The starting design is a nanobody (VHH) of 121 residues, and its target is an ASCH domain-containing protein from Aciduliprofundum. All structures here are models, and whether a change strengthens, weakens or preserves binding is decided by computation, without measurement.

Target sequence: MTRYLNFSEDFMEKIKRGEKRATLRLGVKDYKVGEEVAIRCGDKIIGKAVIKSVNYKKFKELSQEDIILDGYKKKDELKSALEKFYGKFSEDNIFTQIIFELSEVH

Starting nanobody: QVQLVESGGGLVQAGGSLRLSCAASGFTERITEVAWYRQAPGKEREWVAAIFAGSGSTRYADSVKGRFTISRDNAKNTVYLQMNSLKPEDTAVYYCNVIAEYEKPPYGNYWGQGTQVTVSA

Backbone model:
Amino acid sequence: MTRYLNFSEDFMEKIKRGEKRATLRLGVKDYKVGEEVAIRCGDKIIGKAVIKSVNYKKFKELSQEDIILDGYKKKDELKSALEKFYGKFSEDNIFTQIIFELSEVH
Amino acid sequence: QVQLVESGGGLVQAGGSLRLSCAASGFTERITEVAWYRQAPGKEREWVAAIFAGSGSTRYADSVKGRFTISRDNAKNTVYLQMNSLKPEDTAVYYCNVIAEYEKPPYGNYWGQGTQVTVSA
Repeated sequence: MTRYLNFSEDFMEKIKRGEKRATLRLGVKDYKVGEEVAIRCGDKIIGKAVIKSVNYKKFKELSQEDIILDGYKKKDELKSALEKFYGKFSEDNIFTQIIFELSEVH
Repeated sequence: QVQLVESGGGLVQAGGSLRLSCAASGFTERITEVAWYRQAPGKEREWVAAIFAGSGSTRYADSVKGRFTISRDNAKNTVYLQMNSLKPEDTAVYYCNVIAEYEKPPYGNYWGQGTQVTVSA
């Protein structure tokens, strides 16, 4: 069974353009490097990706490079986006950073 | 109403064992991940272990690997942390963190109240 990496429809163009190459998921997720996943934005499967890196970080540990990989310019923009999905989260919560590379685009 | 209740903390001598429980109730969607965190006095809360509902896989921080085991009982909606070979540096308040992923955001991110574990030399 192909595993999905789900995104808001709003991220579709950023992902297709290569502007969003990472995603942060609340918790310690069990994705593995080399795993192929289907990319789903809203109700649409837009392609497939290979997981290139899986990292575990608190929000405060994110670098500017991490923020850019996630498709944002500023840390506050990324925080607002995460709060939209999870509500307020503890500064101690661990996020899984999944860095992926599109292998097919529909 | 969502509730998380940790239990099983206490005072134990170094080398001893304790089993922590995190009992979850009031969830309308299935829990996708349960994790244990701990916070020693004057330190940041740190992640300890996690168990995933889908795969059933487990992950551990390096500091506890080989000594701690996370497991779950789906019938009781309870997750356990078996702590063996306890060391004074394991002394902390232990918190349960539950993530529940709904069809639409916002997703659930819940913390218990914590249970004190004290390991004496």

Residues are numbered sequentially along each chain, with no antibody numbering scheme. The nanobody sits with CDR1 and CDR2 against the target loop running from Gly27 to Asp30, while CDR3 reaches the target's Leu26 and the helix carrying Phe85 and Tyr86. The framework also takes part: the binder's Tyr37, Trp47 and Trp111 lie against the target's stretch from Ser90 to Ile94, Glu44 pairs with the target's Lys58 and Lys60, and Arg45 with its Asp92. Each variant is built on, and compared with, the best design so far, which we call the parent sequence.

We begin with Glu33Thr, Phe52Val, Lys104Tyr and Pro106Tyr, which together are predicted to make the binder stick to the target more tightly. In CDR1, Thr33 keeps the hydrogen bond to the backbone of the target's Val28 but gives up the salt bridge to Lys29, as does the binder's unchanged Glu101. In CDR2, Val52 touches only the target's Asp30, where phenylalanine also covered Val28 and Lys29.

In CDR3, Lys104 had no steady partner, whereas Tyr104 lies against the target's Asn6 and Phe7 and hydrogen bonds to their backbone. Tyr106 rests on the target's Lys84 and Phe85, which proline only grazed. The added aromatic surface plausibly helps, though this variant cannot divide the credit. It becomes the parent sequence.

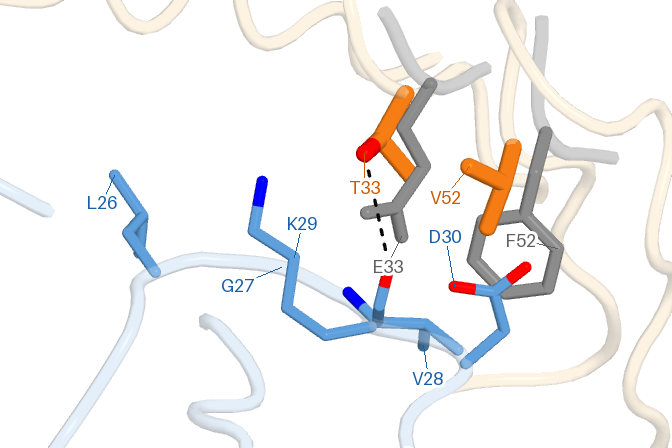
Glu33Thr and Phe52Val beside the target's Leu26 to Asp30, with old side chains gray, new ones orange and target residues blue. These views use one predicted model apiece and draw its polar contacts as dashes; some don't hold up in repeat predictions, and the text doesn't count them.

With Tyr104Glu, the complex is predicted to hold together less tightly than that of the parent sequence. Glutamate only brushes the target's Asn6, losing tyrosine's packing and backbone hydrogen bonds at Asn6 and Phe7. This suggests that the large ring contributes something a flexible, charged side chain cannot supply. Tyr104 stays.

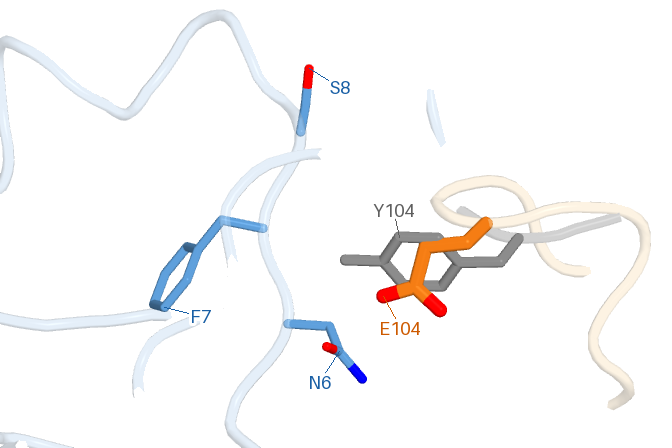
Tyr104Glu near the target's Asn6, Phe7 and Ser8.

Given Asn109Lys in CDR3, predicted binding drops sharply. Asparagine lies against the target's Leu26 and hydrogen bonds to Asn93. The variant cannot be placed reliably on the target, so we have no new contacts to read. A long, charged side chain may simply not fit where a compact amide does.

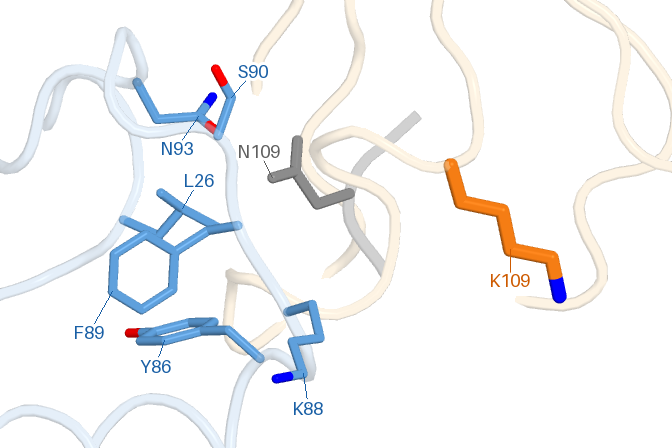
Asn109Lys, overlaid on the parent's pose, among the target's Leu26, Tyr86 and Asn93.

Put simply, Ser55Asn, Arg59Asn, Tyr104Leu and Tyr107Phe together leave the binder with a far weaker predicted grip. In the parent sequence, CDR2 hydrogen bonds through Ser55 to the target's Asp30 and through Arg59 to its Tyr56, while Tyr104 holds the target's Asn6 and Phe7 and Tyr107 meets its Phe85 and Tyr86. All these positions change at once and no trustworthy arrangement emerges, so no single replacement can be blamed.

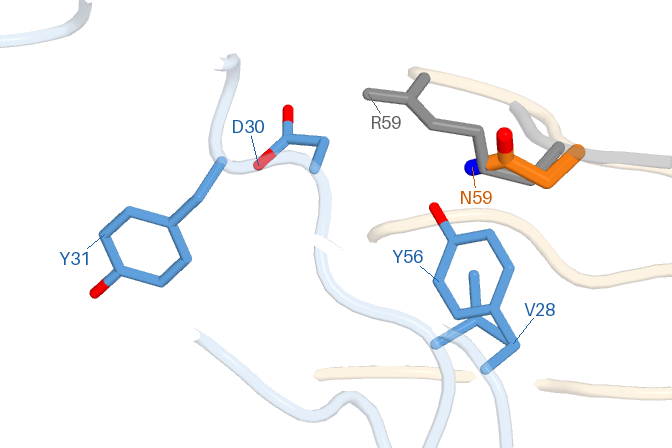
Arg59Asn near the target's Val28, Asp30 and Tyr56.

The Asn109Gln variant is expected to form a looser complex than the parent sequence. Glutamine keeps the contact with the target's Leu26 and the hydrogen bond to Asn93, but the framework pays: Tyr37 leaves the target's Ile94, Trp111 leaves Ser90, and Arg45 loses its salt bridge to Asp92. We infer that one extra methylene nudges the surrounding interface apart. A replacement can preserve its own contacts and still cost its neighbours theirs.

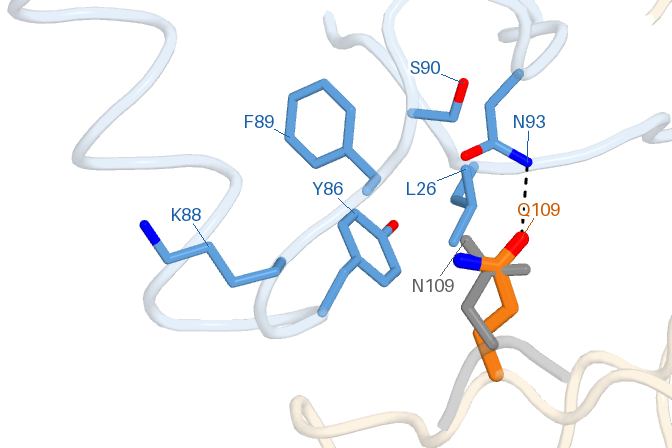
Asn109Gln beside the target's Leu26, Ser90 and Asn93.

With Val52Lys, computed binding falls steeply. Like valine, lysine touches the target's Asp30, and it adds a salt bridge there. However, it also brings positive charge close to the target's Arg3, and the binder's Thr33 loses its hold on Val28. Repulsion and crowding probably outweigh the new ion pair, so Val52 stays.

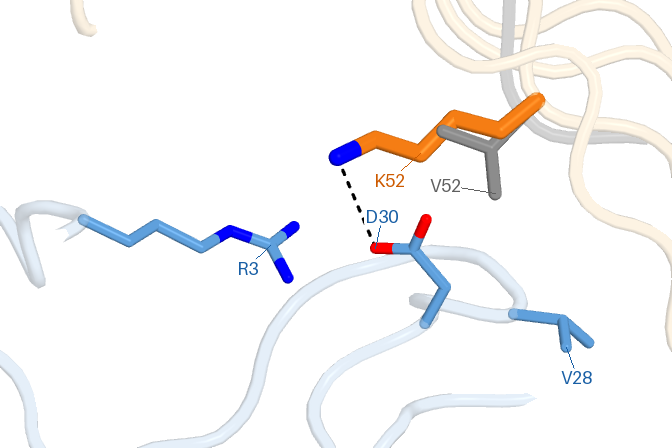
Val52Lys with the target's Arg3, Val28 and Asp30.

Thr32Ile, Arg59Lys, Ile99Leu and Tyr104Ala, made together, are predicted to make the binder stick much less tightly. Position 32 still only skims the target's Lys29, and position 99 still meets Leu26. Lys59 touches the target's Val28 and Tyr56 but lacks arginine's hydrogen bond to Tyr56 and its contact with Asp30. Ala104 has no steady partner, and packing also thins at the binder's Thr33, Tyr37 and Tyr106. Removing the ring at 104 is a reasonable suspect, given the glutamate result, but it is not isolated here.

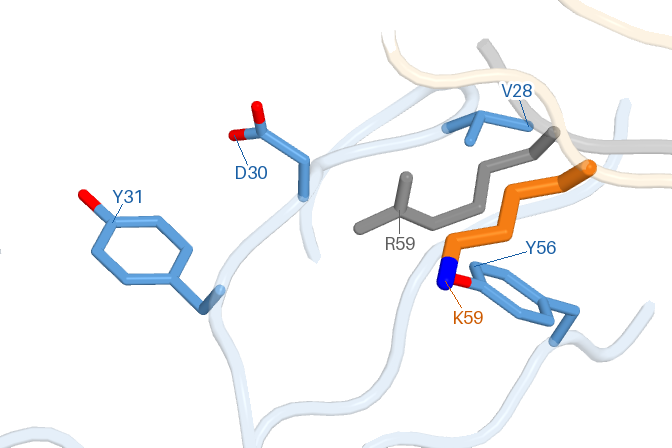
Arg59Lys near the target's Val28, Asp30 and Tyr56.

For Ala50Ile in CDR2, the modelled complex is far weaker than that of the parent sequence. Alanine already touches the target's Val28 with just a methyl group, and the isoleucine variant finds no dependable placement. The likely reading is a lack of room: a hydrophobic partner does not always welcome a larger hydrophobic side chain.

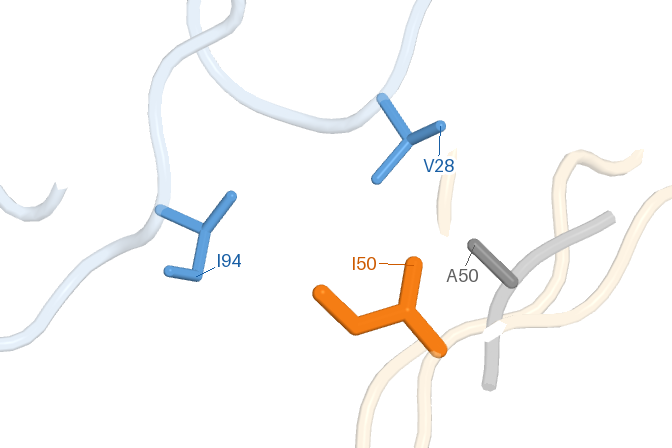
Ala50Ile beside the target's Val28 and Ile94.

Given Arg59Ile, predicted binding rises. Arginine lay against the target's Val28 and Asp30 and hydrogen bonded to Tyr56. Isoleucine gives up that bond but packs against all of these residues. A branched hydrocarbon presumably suits the valine and the aromatic ring, and avoids the cost of taking a charged group out of water. This variant becomes the parent sequence.

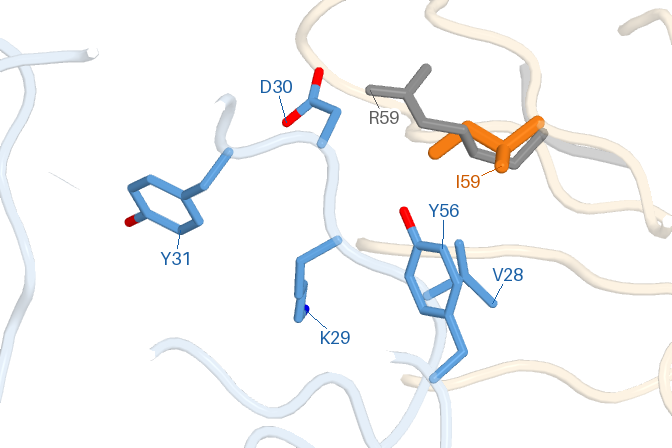
Arg59Ile against the target's Val28, Asp30 and Tyr56.

Thr33Arg is expected to loosen the binder's hold greatly. Threonine sits against the target's Val28, and with arginine the models offer no convincing binding mode. Arginine is much longer and would put positive charge near the target's Lys29, either of which could be responsible.

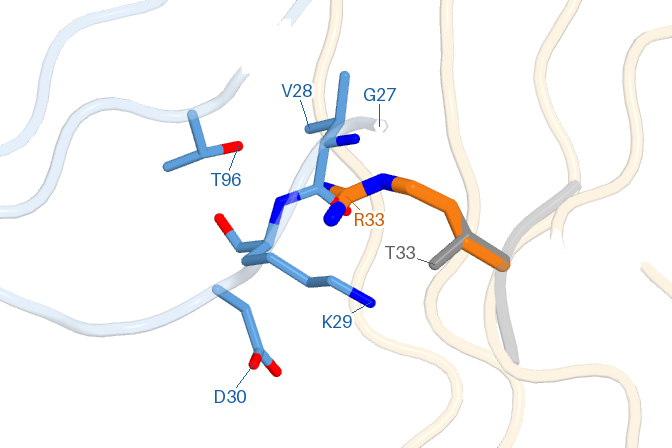
Thr33Arg, overlaid on the parent's pose, near the target's Val28, Lys29 and Asp30.

Val52Lys returns, now alongside Ile59, and the complex is predicted to be less tight than that of the parent sequence. Lysine again trades valine's simple packing for a salt bridge to the target's Asp30 and an approach to Arg3. The penalty is smaller this time, and the binder's Thr33 gains a hydrogen bond to the target's Lys29. The like charge is common to both backgrounds, which supports it as a cause.

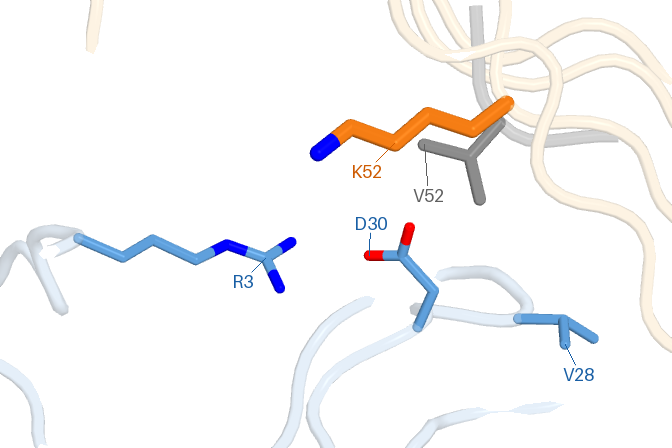
Val52Lys near the target's Arg3, Val28 and Asp30.

With Tyr106Lys, predicted binding stays about level. Tyrosine rested on the target's Lys84 and Phe85, whereas lysine makes only glancing contact with Phe85, and the binder's Tyr107 loses its backbone hydrogen bond to Phe85. The contacts do not explain why these losses cost so little. With no clear gain, the parent sequence keeps Tyr106.

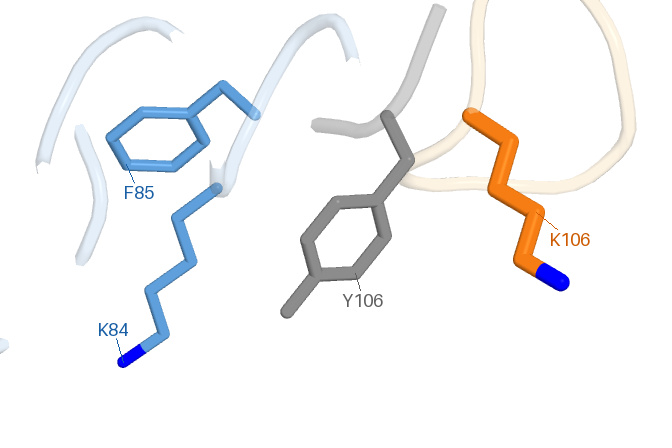
Tyr106Lys beside the target's Lys84 and Phe85.

Put simply, Tyr107Asp makes the binder stick far less tightly in the predictions. Aspartate still touches the target's Tyr86, but the backbone hydrogen bond to Phe85 disappears. The previous variant lost that bond harmlessly, so it is unlikely to be the whole explanation. A carboxylate may be costly to hold against this aromatic part of the helix.

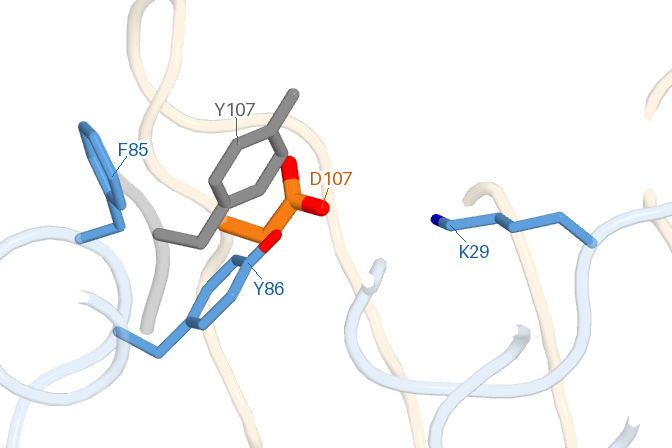
Tyr107Asp with the target's Lys29, Phe85 and Tyr86.

The Tyr107Ser complex is predicted to be about as tight as that of the parent sequence. Serine retains both the backbone hydrogen bond to the target's Phe85 and the contact with Tyr86. The ring therefore seems dispensable, and aspartate's difficulty is more likely its charge than its small size. The parent sequence is unchanged.

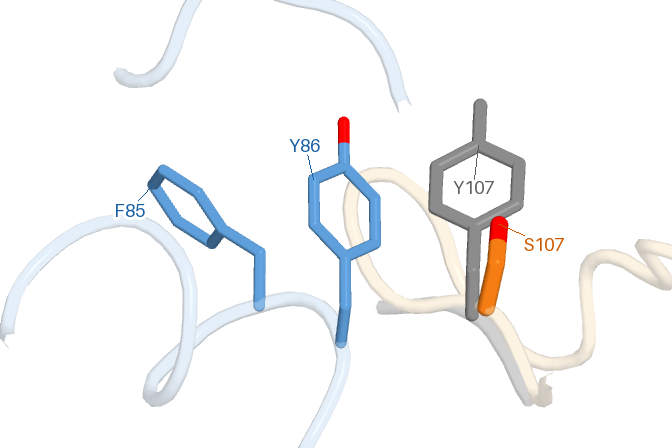
Tyr107Ser beside the target's Phe85 and Tyr86.

Given Ser55Leu, Ser57Arg, Pro105Phe and Tyr106Glu, computed binding drops a long way. Both serines hydrogen bonded to the target's Asp30; Leu55 now has no steady partner, while Arg57 forms a salt bridge to Asp30 and touches the target's Lys32. Phe105 extends proline's contact with the target's Phe85 to Asn6, Phe7 and Ser8. Glu106 leaves the helix, and Tyr107 loses its backbone bond to Phe85. Gains and losses are mixed, so we cannot judge any replacement separately.

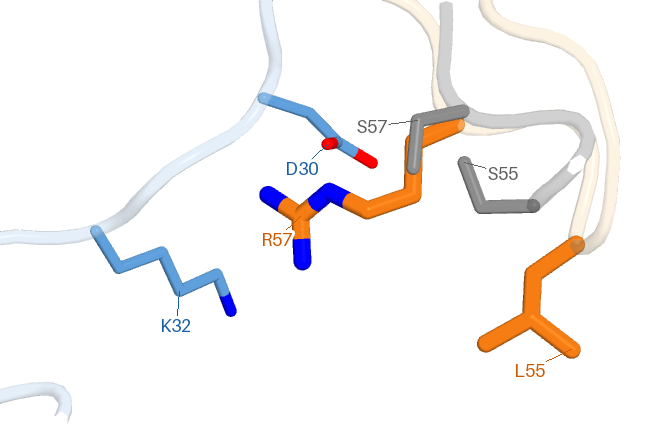
Ser57Arg and Ser55Leu near the target's Asp30 and Lys32.

Together, Thr32Ile, Thr33Arg, Val52Ile and Asn109Asp are predicted to weaken the binder's hold severely. The original residues meet the target's loop from Val28 to Asp30 and, at 109, its Leu26 and Asn93; the variant has no reliable position on the target. Thr33Arg did the same alone and may be sufficient, so we learn little about the others.

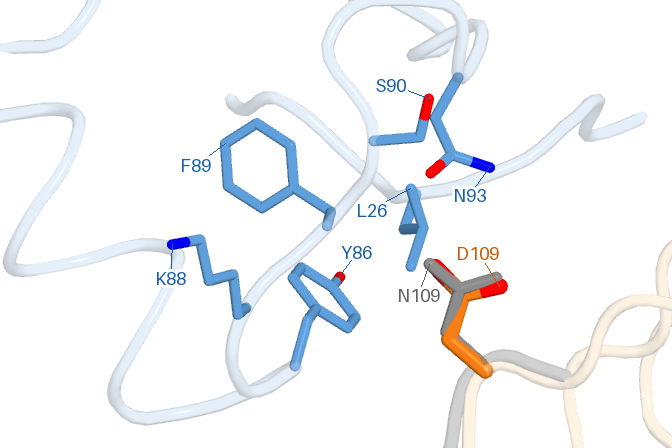
Asn109Asp, overlaid on the parent's pose, among the target's Leu26, Tyr86 and Asn93.

With Pro105Leu, the modelled complex is tighter than that of the parent sequence. Proline touched only the target's Phe85, whereas leucine also reaches Asn6, Phe7 and Ser8. The neighbouring Tyr104 adjusts, gaining a hydrogen bond to Asn6 and losing the one to the Phe7 backbone. Leucine probably helps by filling the space between the target's helix and its N-terminal strand. Phenylalanine reached the same residues, so that variant's loss may have come from its other replacements. Leu105 is carried forward.

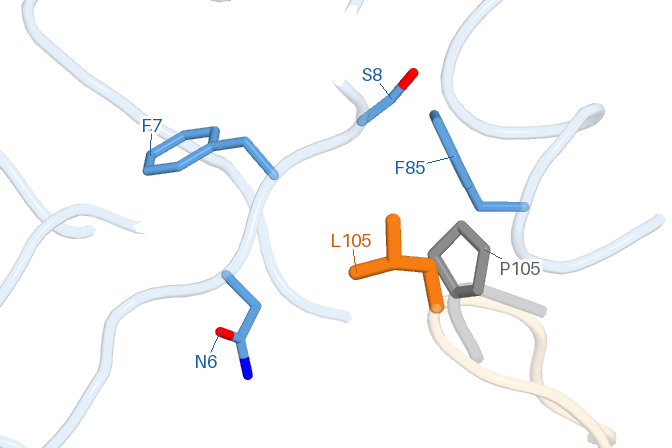
Pro105Leu among the target's Asn6, Phe7, Ser8 and Phe85.

The best design overall thus carries Glu33Thr, Phe52Val, Arg59Ile, Lys104Tyr, Pro105Leu and Pro106Tyr. It is predicted to bind far better than the starting design, with a confidently modelled interface.

Final nanobody: QVQLVESGGGLVQAGGSLRLSCAASGFTERITTVAWYRQAPGKEREWVAAIVAGSGSTIYADSVKGRFTISRDNAKNTVYLQMNSLKPEDTAVYYCNVIAEYEYLYYGNYWGQGTQVTVSA

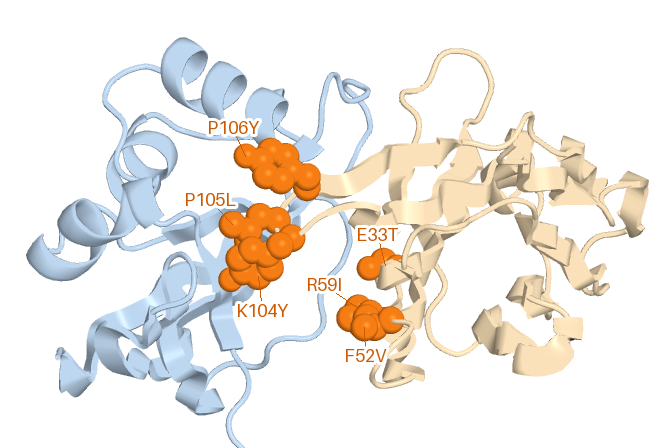
The whole final complex, with the target pale blue, the binder pale orange and side chains that differ from the start as orange spheres.

What does this target want? Around its Val28, Asp30 and Tyr56, the predictions favor hydrophobic isoleucine at binder position 59 and compact residues at 33, 50 and 52, with Ser55 and Ser57 retained as hydrogen-bond partners for Asp30. Between its Asn6 and Phe85, they favor a tyrosine ring at 104 and a hydrophobic leucine at 105. Against its Leu26 and Asn93, they favor the short amide of Asn109, with the framework contacts of Tyr37, Glu44, Arg45, Trp47 and Trp111 left intact. Positions 106 and 107 are more forgiving, accepting lysine and serine respectively.

The predictions disfavor long, positive side chains at 33, 52 and 109, extra bulk at 50, and negative charge at 104 or 107. On the whole, they favor close, uncharged packing by the CDRs over added salt bridges.